How do you grip a surface that is greasy in one place and charged right next door? That is the problem posed by this site on an AsnC/Lrp ligand binding domain-containing transcription regulator from Nitrososphaerota. A helix and neighbouring strands present hydrophobic side chains alongside an arginine, a lysine, an aspartate and backbone groups available for hydrogen bonding. Our binder is a nanobody of 115 residues.

Target sequence: MIPIGFMFIECVEGSQDELLQRIKEIPGVAYAYKLDKTYNLVVKIESDSVEKFTLAIAQIRKSGNLLNTDTMVGFKS

Starting nanobody: QLQLVESGGGLVQAGGSMRLSCAASRNVRNYFMGWHRQAPGKQRELVAKIFIILPSYADSVKGRFTISRDNTKNTVYLQMNSLKVEDTAVYYCAADWDGGGYDYWGQGTQVTVSS

Co-folded model of the target and the binder:
Amino acid sequence: MIPIGFMFIECVEGSQDELLQRIKEIPGVAYAYKLDKTYNLVVKIESDSVEKFTLAIAQIRKSGNLLNTDTMVGFKS
Amino acid sequence: QLQLVESGGGLVQAGGSMRLSCAASRNVRNYFMGWHRQAPGKQRELVAKIFIILPSYADSVKGRFTISRDNTKNTVYLQMNSLKVEDTAVYYCAADWDGGGYDYWGQGTQVTVSS
């Protein structure tokens, strides 16, 4: 089964654009958008394997200026 | 800050089954949660890990061990079936946030498989 995820991110105020640019370059990131709430970014993650999926999650979390995240995981059918 | 407590270990005959539990002191839903083991004279090795609903296993335990979780109890489980003498080890629960290494460890629970 192929995992798909949506990570909601609360980042440091003012870092949204810089973070989006870095996150979009991470392998496995399909889309990233700004939001107008406390969670102020959302990232869609999609990979060929669980291993690649969890690597993408880890790479996003290693980005600076993240205060909190919440990730929802599902599977492609 | 985050405390992990393992339970459920003990003595079991080869071919038997055992279930380990790891109780967390608070919500671990978003952590990479893992079971590691260390046999005498050997290095600690990853046995199984789970991220939310995504499990993965060491080759030596695939098809025999199942990792699962109950987020309402902040607990992670390891179901071990078809146990072998080489599964004898201290089993540790661990939590990892960002893939840089496990940040929190339990004290371990002994599993002894006798032939």
């Amino acid at each position: 089964m192929i995992p798909i995820g949506f990570m909601f991110i609360e980042c440091v105020e003012g870092s949204q654009d810089e973070l989006l640019q870095r996150i979009k370059e991470i392998p496995g990131v399909a889309y990233a958008y700004k939001l107008d709430k406390t969670y102020n970014l959302v990232v869609k993650i999609e990979s060929d394997s669980v291993e690649k999926f969890t690597l993408a999650i880890a790479q996003i979390r290693k980005s600076g200026n993240l205060l909190n995240t919440d990730t929802m995981v599902g599977f492609k059918s | 800050q985050l405390q992990l407590v393992e339970s459920g270990g003990g003595l079991v005959q080869a071919g038997g089954s055992m279930r380990l539990s790891c109780a967390a002191s608070r919500n671990v839903r978003n952590y990479f949660m893992g079971w590691h083991r260390q046999a005498p004279g050997k290095q600690r090795e990853l046995v199984a890990k789970i991220f939310i609903i995504l499990p993965s296993y060491a080759d030596s335990v695939k098809g025999r061990f199942t990792i699962s979780r109950d987020n309402t109890k902040n607990t992670v489980y390891l179901q071990m079936n078809s146990l072998k003498v080489e599964d004898t080890a201290v089993y540790y629960c661990a939590a990892d946030w960002d893939g840089g290494g496990y940040d929190y460890w339990g004290q371990g629970t002994q599993v002894t498989v006798s032939s």

Every structure and effect here comes from a model's prediction of the interface, not from measurement. Residues are numbered sequentially along each chain, without an antibody numbering scheme, and mutations are always in the binder.

At the start, the binder's CDR2 loop lays Phe51, Ile52, Ile53 and Leu54 across the hydrophobic patch. CDR1 supplies polar contacts through Arg29 and Asn30 and packing through Phe32. In CDR3, Trp97 and Asp98 meet target Arg61 and Lys62.

Q: Would Pro55 to Val count as an affinity-maturing mutation?

A: No, predicted affinity stays flat, and the starting design is kept. Pro55, in CDR2, has no stable contact to lose. The variant cannot be placed reliably on the target, so what valine does there is unclear.

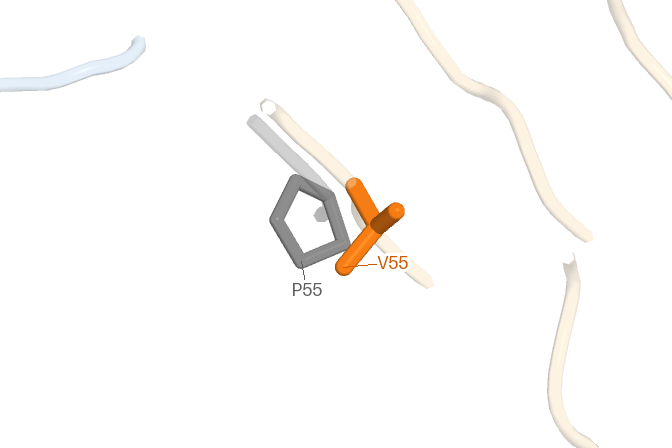
Pro55 to Val, old side chain gray and new orange; target residues, blue in close-ups, are too distant to appear here. In every panel, a dashed line is a polar contact in that particular model; the text follows the consensus of the predictions, so the two can differ.

Q: How should Phe51 to Tyr rank against the best design so far?

A: Level with it in predicted binding, so Phe51 stays. Both rings lie against target Thr54, Ile57, Arg61 and Thr71. Tyrosine adds hydrogen bonds to the latter two but loses contact with target Phe53, perhaps an even trade.

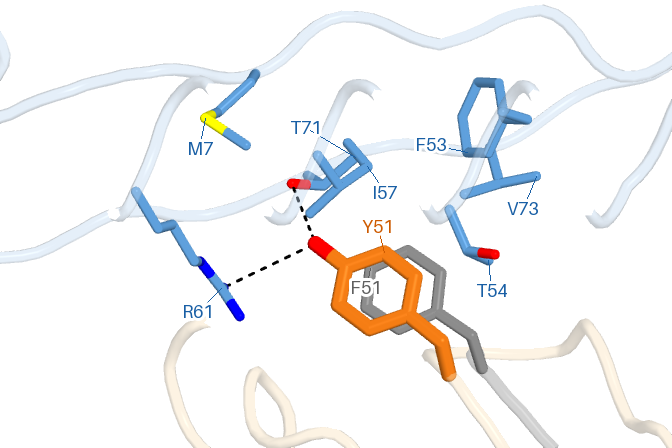
Phe51 to Tyr among target Phe53, Thr54, Ile57, Arg61 and Thr71.

Q: Does Leu54 to Asn favour or disfavour binding?

A: It disfavours binding in the model. Leu54 nestles among target Pro3, Val50, Phe53, Val73 and Phe75. A polar amide is probably a poor partner for these nonpolar residues, though the variant's placement is uncertain.

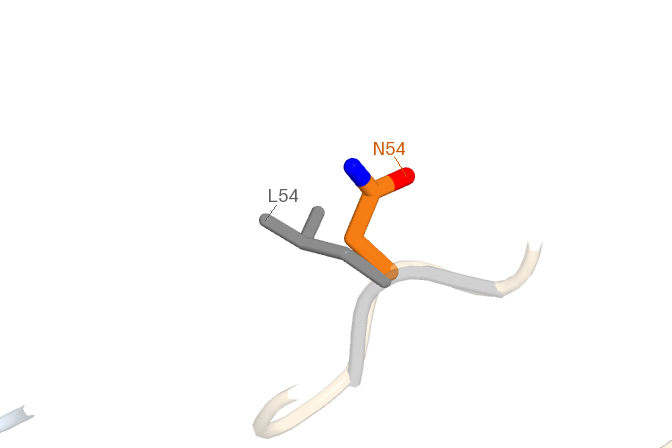
Leu54 to Asn, with the old binder laid onto the new pose and no target residue near enough to draw.

Q: What's the binding verdict on Phe51 to Val, Ile53 to Tyr and Asp98 to Tyr together?

A: Unfavourable: weaker predicted binding, with no dependable pose. The trial shrinks the well-packed Phe51, enlarges Ile53 beside target Val73 and Phe75, and removes a negative charge next to target Lys62. Any of these could be responsible.

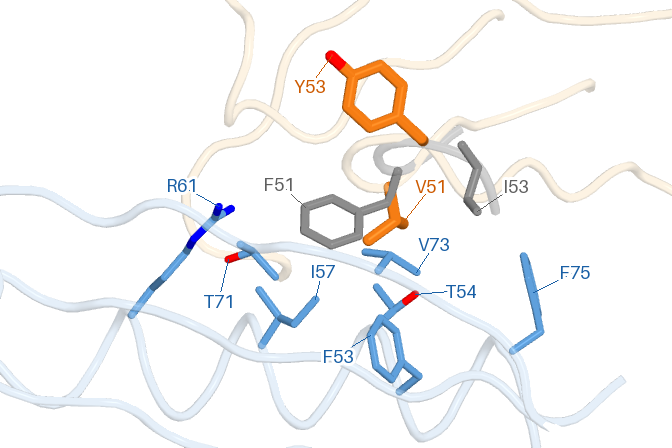
Phe51 to Val and Ile53 to Tyr, with target Phe53, Ile57, Val73 and Phe75.

Q: After Ile52 to Val, does the nanobody bind more or less avidly?

A: Apparently neither; predicted binding looks unchanged, and Ile52 stays. The shorter valine still touches target Val73 but no longer reaches Thr71, and binder Arg29 loses its hydrogen bond to that threonine's backbone. These losses seem to cost little.

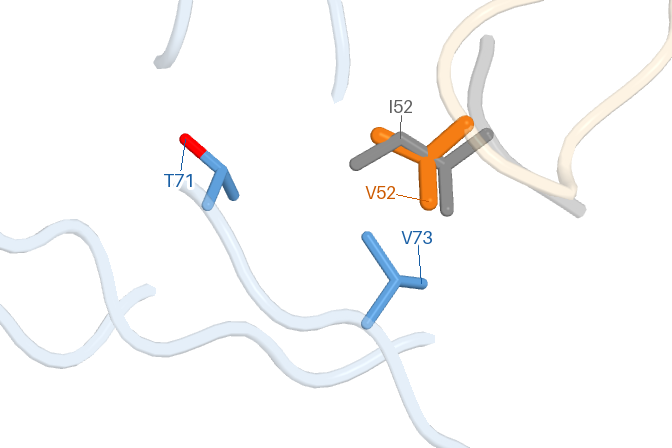
Ile52 to Val beside target Thr71 and Val73.

Q: Would combining Arg29 to Gly, Ile53 to Leu and Gly100 to Asp mature affinity?

A: No, it erodes predicted affinity. Glycine cannot keep Arg29's salt bridge to target Asp70, leucine reshapes a hydrophobic contact, and aspartate adds charge where CDR3 only grazes target Lys62. The new geometry is uncertain, and the effects cannot be separated.

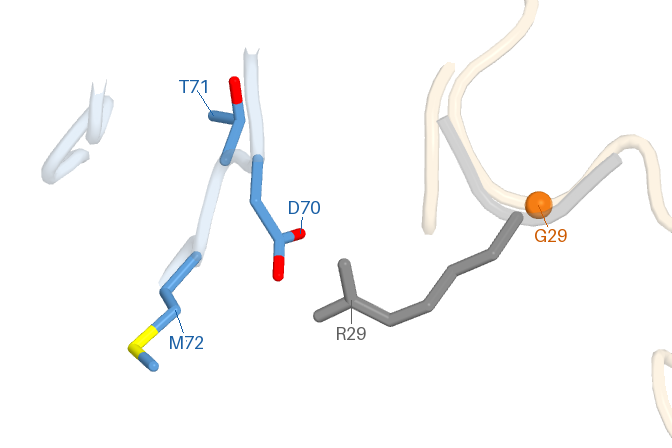
Arg29 to Gly beside target Asp70, Thr71 and Met72.

Q: Where does a variant with Asn30 to Ser, Phe32 to Leu and Phe51 to Gln rank?

A: Below the best design so far in predicted binding. Both phenylalanines rest against target Thr54 and Ile57, while Asn30 hydrogen-bonds to target Arg61 and Thr71. Losing both rings may leave the helix poorly covered, but no trustworthy pose confirms this.

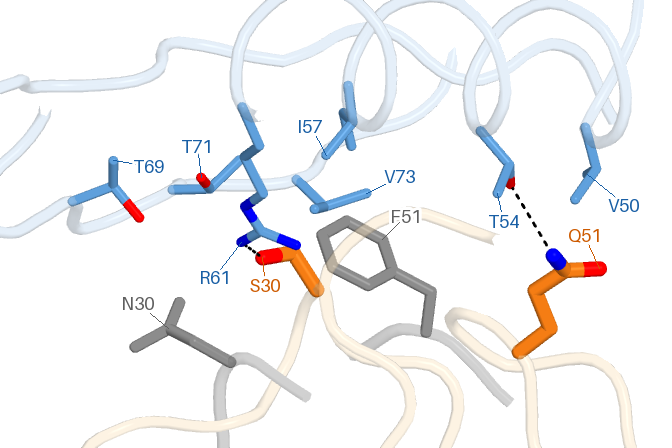
Phe51 to Gln and Asn30 to Ser, with target Thr54, Ile57, Arg61 and Thr71.

Q: Do Asn30 to Leu, Phe32 to Glu and Gly99 to Phe together favour or disfavour binding?

A: They are predicted to disfavour it. Leucine removes a hydrogen-bonding side chain, glutamate puts charge where a ring met target Ile57, and phenylalanine adds bulk where CDR3 brushes target Ala58 and Lys62. Each is a plausible cost in this poorly defined complex.

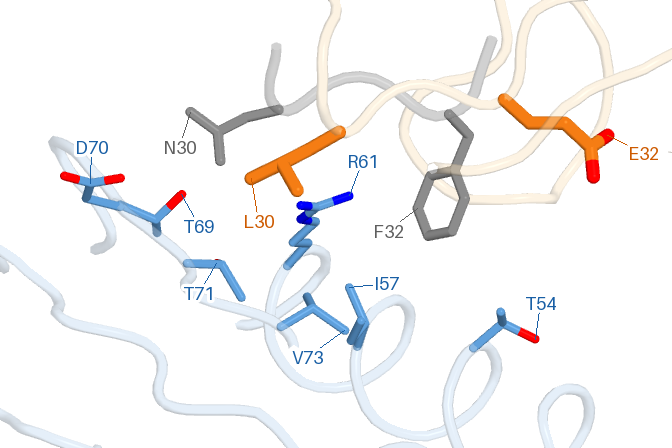
Asn30 to Leu and Phe32 to Glu, with target Thr54, Ile57, Arg61 and Thr71.

Q: What's the verdict on Asn30 to Arg, Pro55 to Leu and Gly100 to Tyr?

A: Unfavourable: binding is expected to weaken. Of the original residues, only Asn30 is closely engaged, and arginine there could be repelled by target Arg61. That remains a guess, given the accompanying mutations and an unsettled pose.

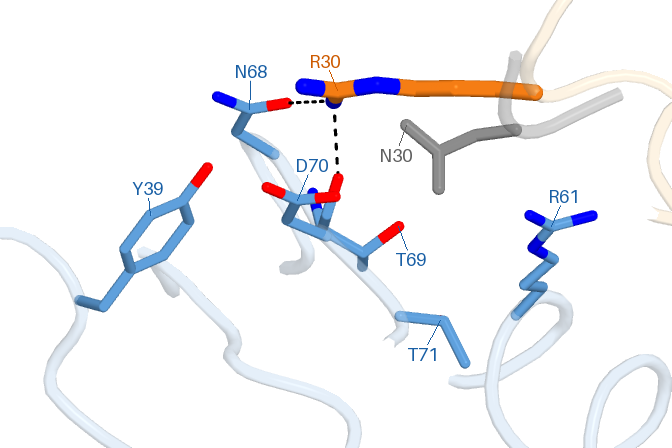
Asn30 to Arg near target Arg61, Thr69, Asp70 and Thr71.

Q: After Arg29 to Ser, does the nanobody hold the target more or less tightly?

A: Apparently neither, by the prediction, so Arg29 remains. Serine cannot form the salt bridge to target Asp70, which suggests that this charge pair is dispensable. The model gives no clear picture of serine's own contacts.

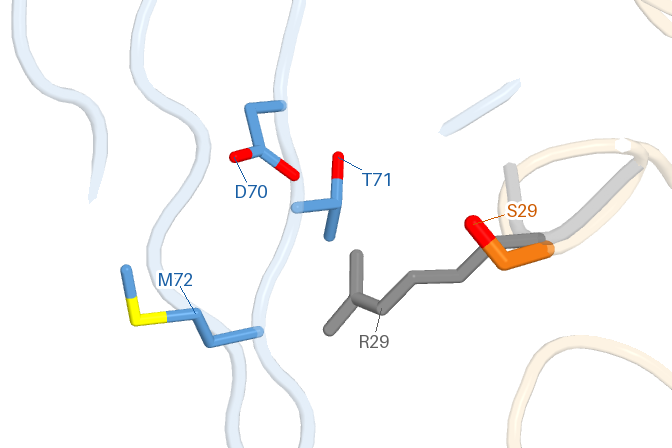
Arg29 to Ser beside target Asp70, Thr71 and Met72.

Q: Would Phe51 to His be an affinity-maturing mutation?

A: No, computed affinity falls, and the pose is unreliable. Histidine is smaller and more polar than phenylalanine. Since tyrosine is tolerated, the surface around target Thr54 and Ile57 seems to prefer a larger, more hydrophobic ring.

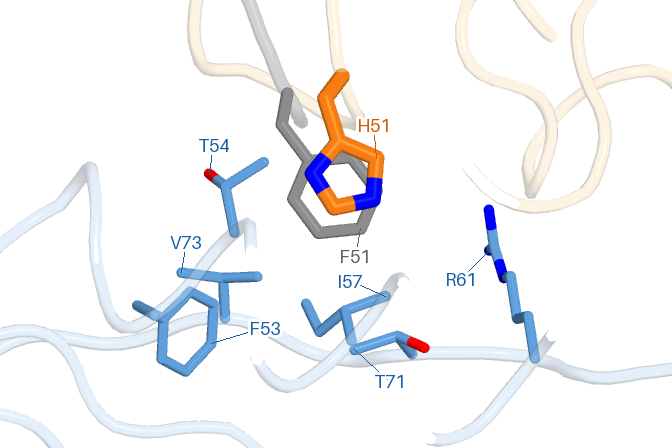
Phe51 to His among target Phe53, Thr54, Ile57 and Arg61.

Q: How should Phe32 to Arg rank against the best design so far?

A: Below it in modelled binding. A flexible, positive side chain replaces the ring that covers target Thr54 and Ile57, not far from Arg61. Lost packing or repulsion could explain this, although the arginine cannot be located with confidence.

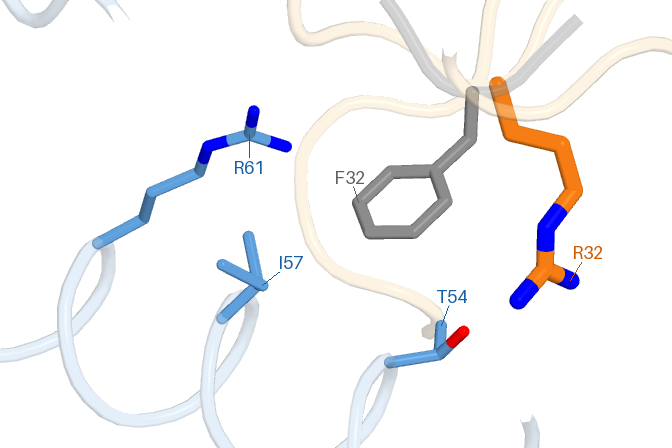
Phe32 to Arg near target Thr54, Ile57 and Arg61.

Q: Does Ile52 to His favour or disfavour binding?

A: It favours predicted binding, and His52 is carried forward in the best design so far. Histidine sits against target Thr71 and Val73, just as isoleucine does, so the contacts do not explain the gain.

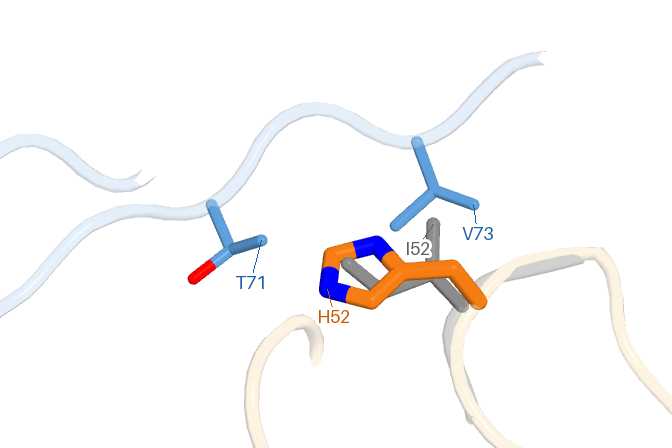
Ile52 to His beside target Thr71 and Val73.

Q: What's the binding verdict on Phe32 to Lys?

A: Unfavourable: far weaker predicted binding, without a well-defined complex. As with arginine, a positive charge replaces the ring next to target Thr54 and Ile57. Together the two trials suggest that this part of the helix suits a hydrophobic partner better than a cation.

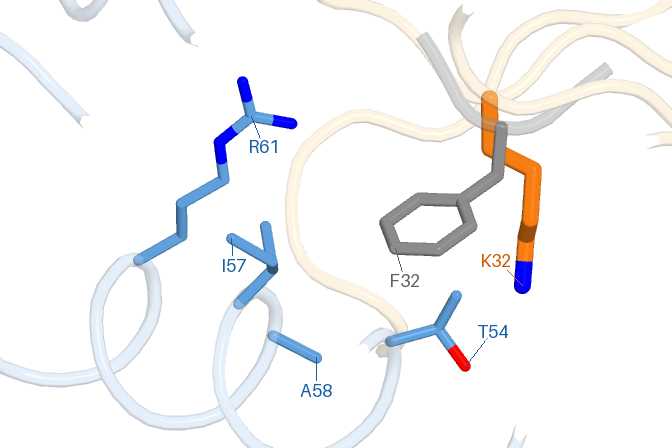
Phe32 to Lys near target Thr54, Ile57, Ala58 and Arg61.

Q: After Leu54 to Val, does the nanobody bind more or less avidly?

A: Less avidly, the model suggests, though it leaves the pose in doubt. Valine is hydrophobic but shorter, and may not reach across target Val50, Phe53, Val73 and Phe75. Alongside the asparagine result, this implies that both reach and nonpolar character matter.

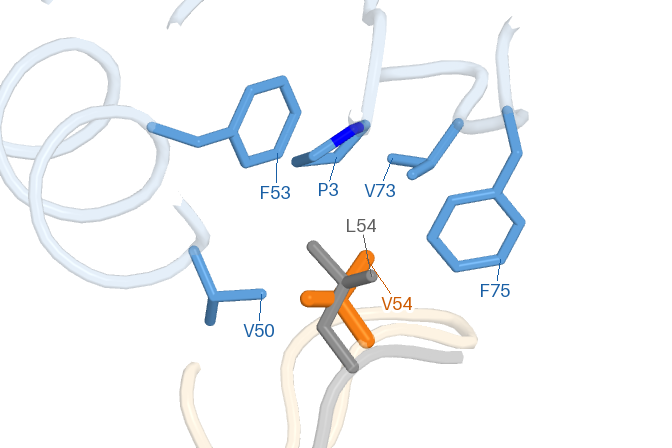
Leu54 to Val among target Pro3, Val50, Phe53, Val73 and Phe75.

Q: Would Asn30 to Asp count as affinity maturation?

A: Yes, predicted affinity rises, and Asp30 joins His52 in the best design so far. Aspartate keeps asparagine's shape and its hydrogen bonds to target Arg61 and the Thr71 backbone. It adds a salt bridge to Arg61 and hydrogen bonds to target Thr69, Thr71 and the Asp70 backbone. These gains probably outweigh the nearby negative charge of Asp70.

Elsewhere, binder Phe32 gains contact with target Ala58 and binder Trp97 with target Thr69, while binder Leu54 leaves target Pro3.

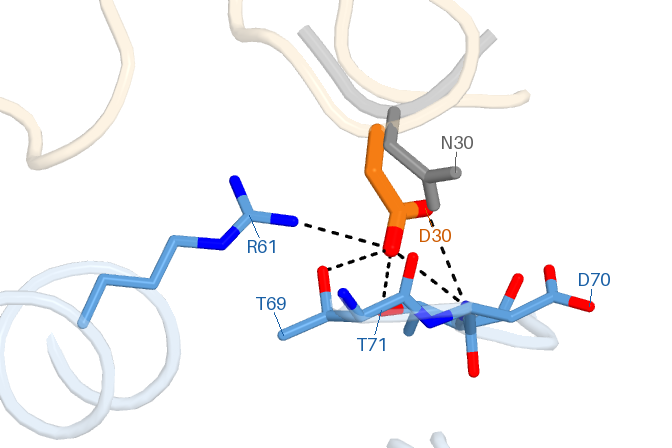
Asn30 to Asp among target Arg61, Thr69, Asp70 and Thr71.

Q: Where does Val28 to Ile rank against the best design so far?

A: Level with it in predicted binding, so the mutation is not adopted. Neither side chain at this CDR1 position makes lasting contact with the target, which fits the lack of effect.

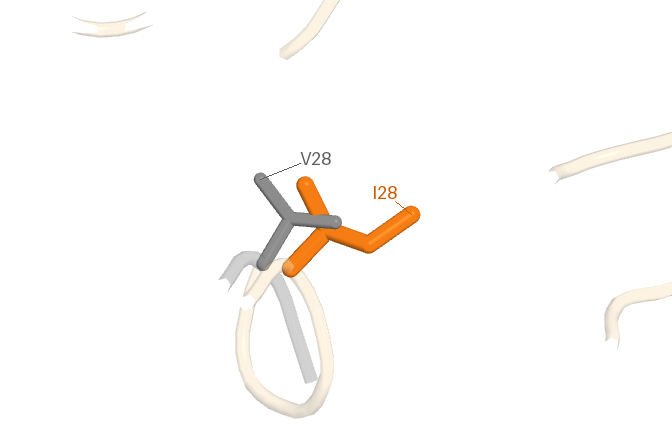
Val28 to Ile, with no target residue close enough to draw.

Q: Do Arg29 to Gly, His52 to Tyr and Asp98 to Leu together favour or disfavour binding?

A: They disfavour it in the prediction. Gly29 gives up arginine's links to target Asp70 and Thr71. Tyr52 keeps histidine's packing and adds a hydrogen bond to target Arg61, while Leu98 retains aspartate's neighbours. Meanwhile, binder Asp30 loses its salt bridge to Arg61 and its hydrogen bonds to target Thr69 and the Asp70 backbone. That indirect disruption may matter, but no single mutation can be blamed.

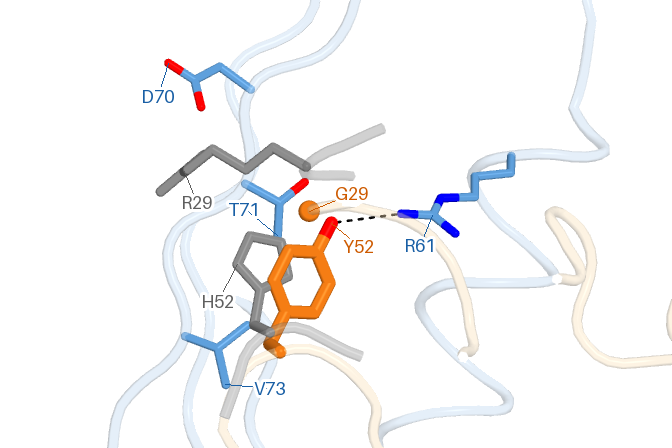
His52 to Tyr and Arg29 to Gly, with target Arg61, Asp70, Thr71 and Val73.

Q: What's the verdict on Val28 to Ile, Arg29 to Asn and His52 to Ile?

A: Favourable: far stronger predicted binding, and all three are kept. The pose shifts, so the restored Ile52 meets target Thr54 and Ile57 instead of Thr71 and Val73. Asn29 replaces the salt bridge to target Asp70 with a hydrogen bond and packing, and binder Asn27 gains hydrogen bonds to target Asn68 and Asp70. Ile28 still has no regular partner.

Binder Asp30 now packs against target Arg61 without the salt bridge and loses its bond to the Asp70 backbone, while binder Phe32 leaves target Thr54. The gain plausibly reflects the new fit as a whole and cannot be assigned to one mutation.

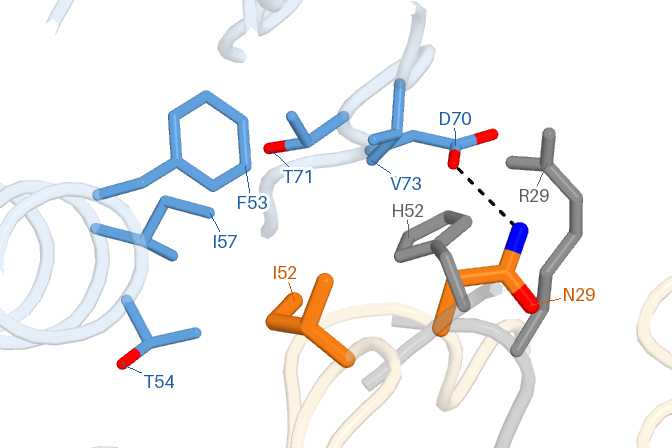
His52 to Ile and Arg29 to Asn, with target Thr54, Ile57, Asp70, Thr71 and Val73.

That design is the overall best, with a confidently modelled interface and far better predicted binding than the start. Its net mutations are Val28 to Ile, Arg29 to Asn and Asn30 to Asp, all in CDR1.

Final nanobody: QLQLVESGGGLVQAGGSMRLSCAASRNINDYFMGWHRQAPGKQRELVAKIFIILPSYADSVKGRFTISRDNTKNTVYLQMNSLKVEDTAVYYCAADWDGGGYDYWGQGTQVTVSS

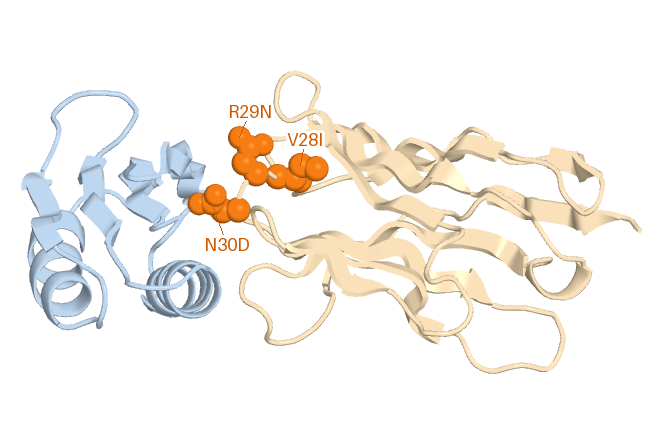
The whole final complex, target pale blue and binder pale orange, with side chains that differ from the start as orange spheres.

So what does this target want? Along the target strand from Asn68 to Thr71, the predictions favour compact hydrogen-bonding side chains: binder Asn27, Asn29 and especially Asp30, whose benefit is seen on its own. Binder Trp97 and Asp98 cover the region around target Arg61 and Lys62, although neither is tested in isolation.

Against target Val50, Thr54, Ile57, Ala58 and Phe75, the predictions favour hydrophobic binder residues: phenylalanine at 32, a large aromatic ring at 51 and leucine at 54, supported by Ile52 and Ile53. The preference at 52 appears to depend on the rest of the design. They argue against positive charge at 32, histidine at 51, and a shorter or polar side chain at 54. Nor do they require preserving every salt bridge, since the best predicted interface rests on hydrogen bonds and close packing.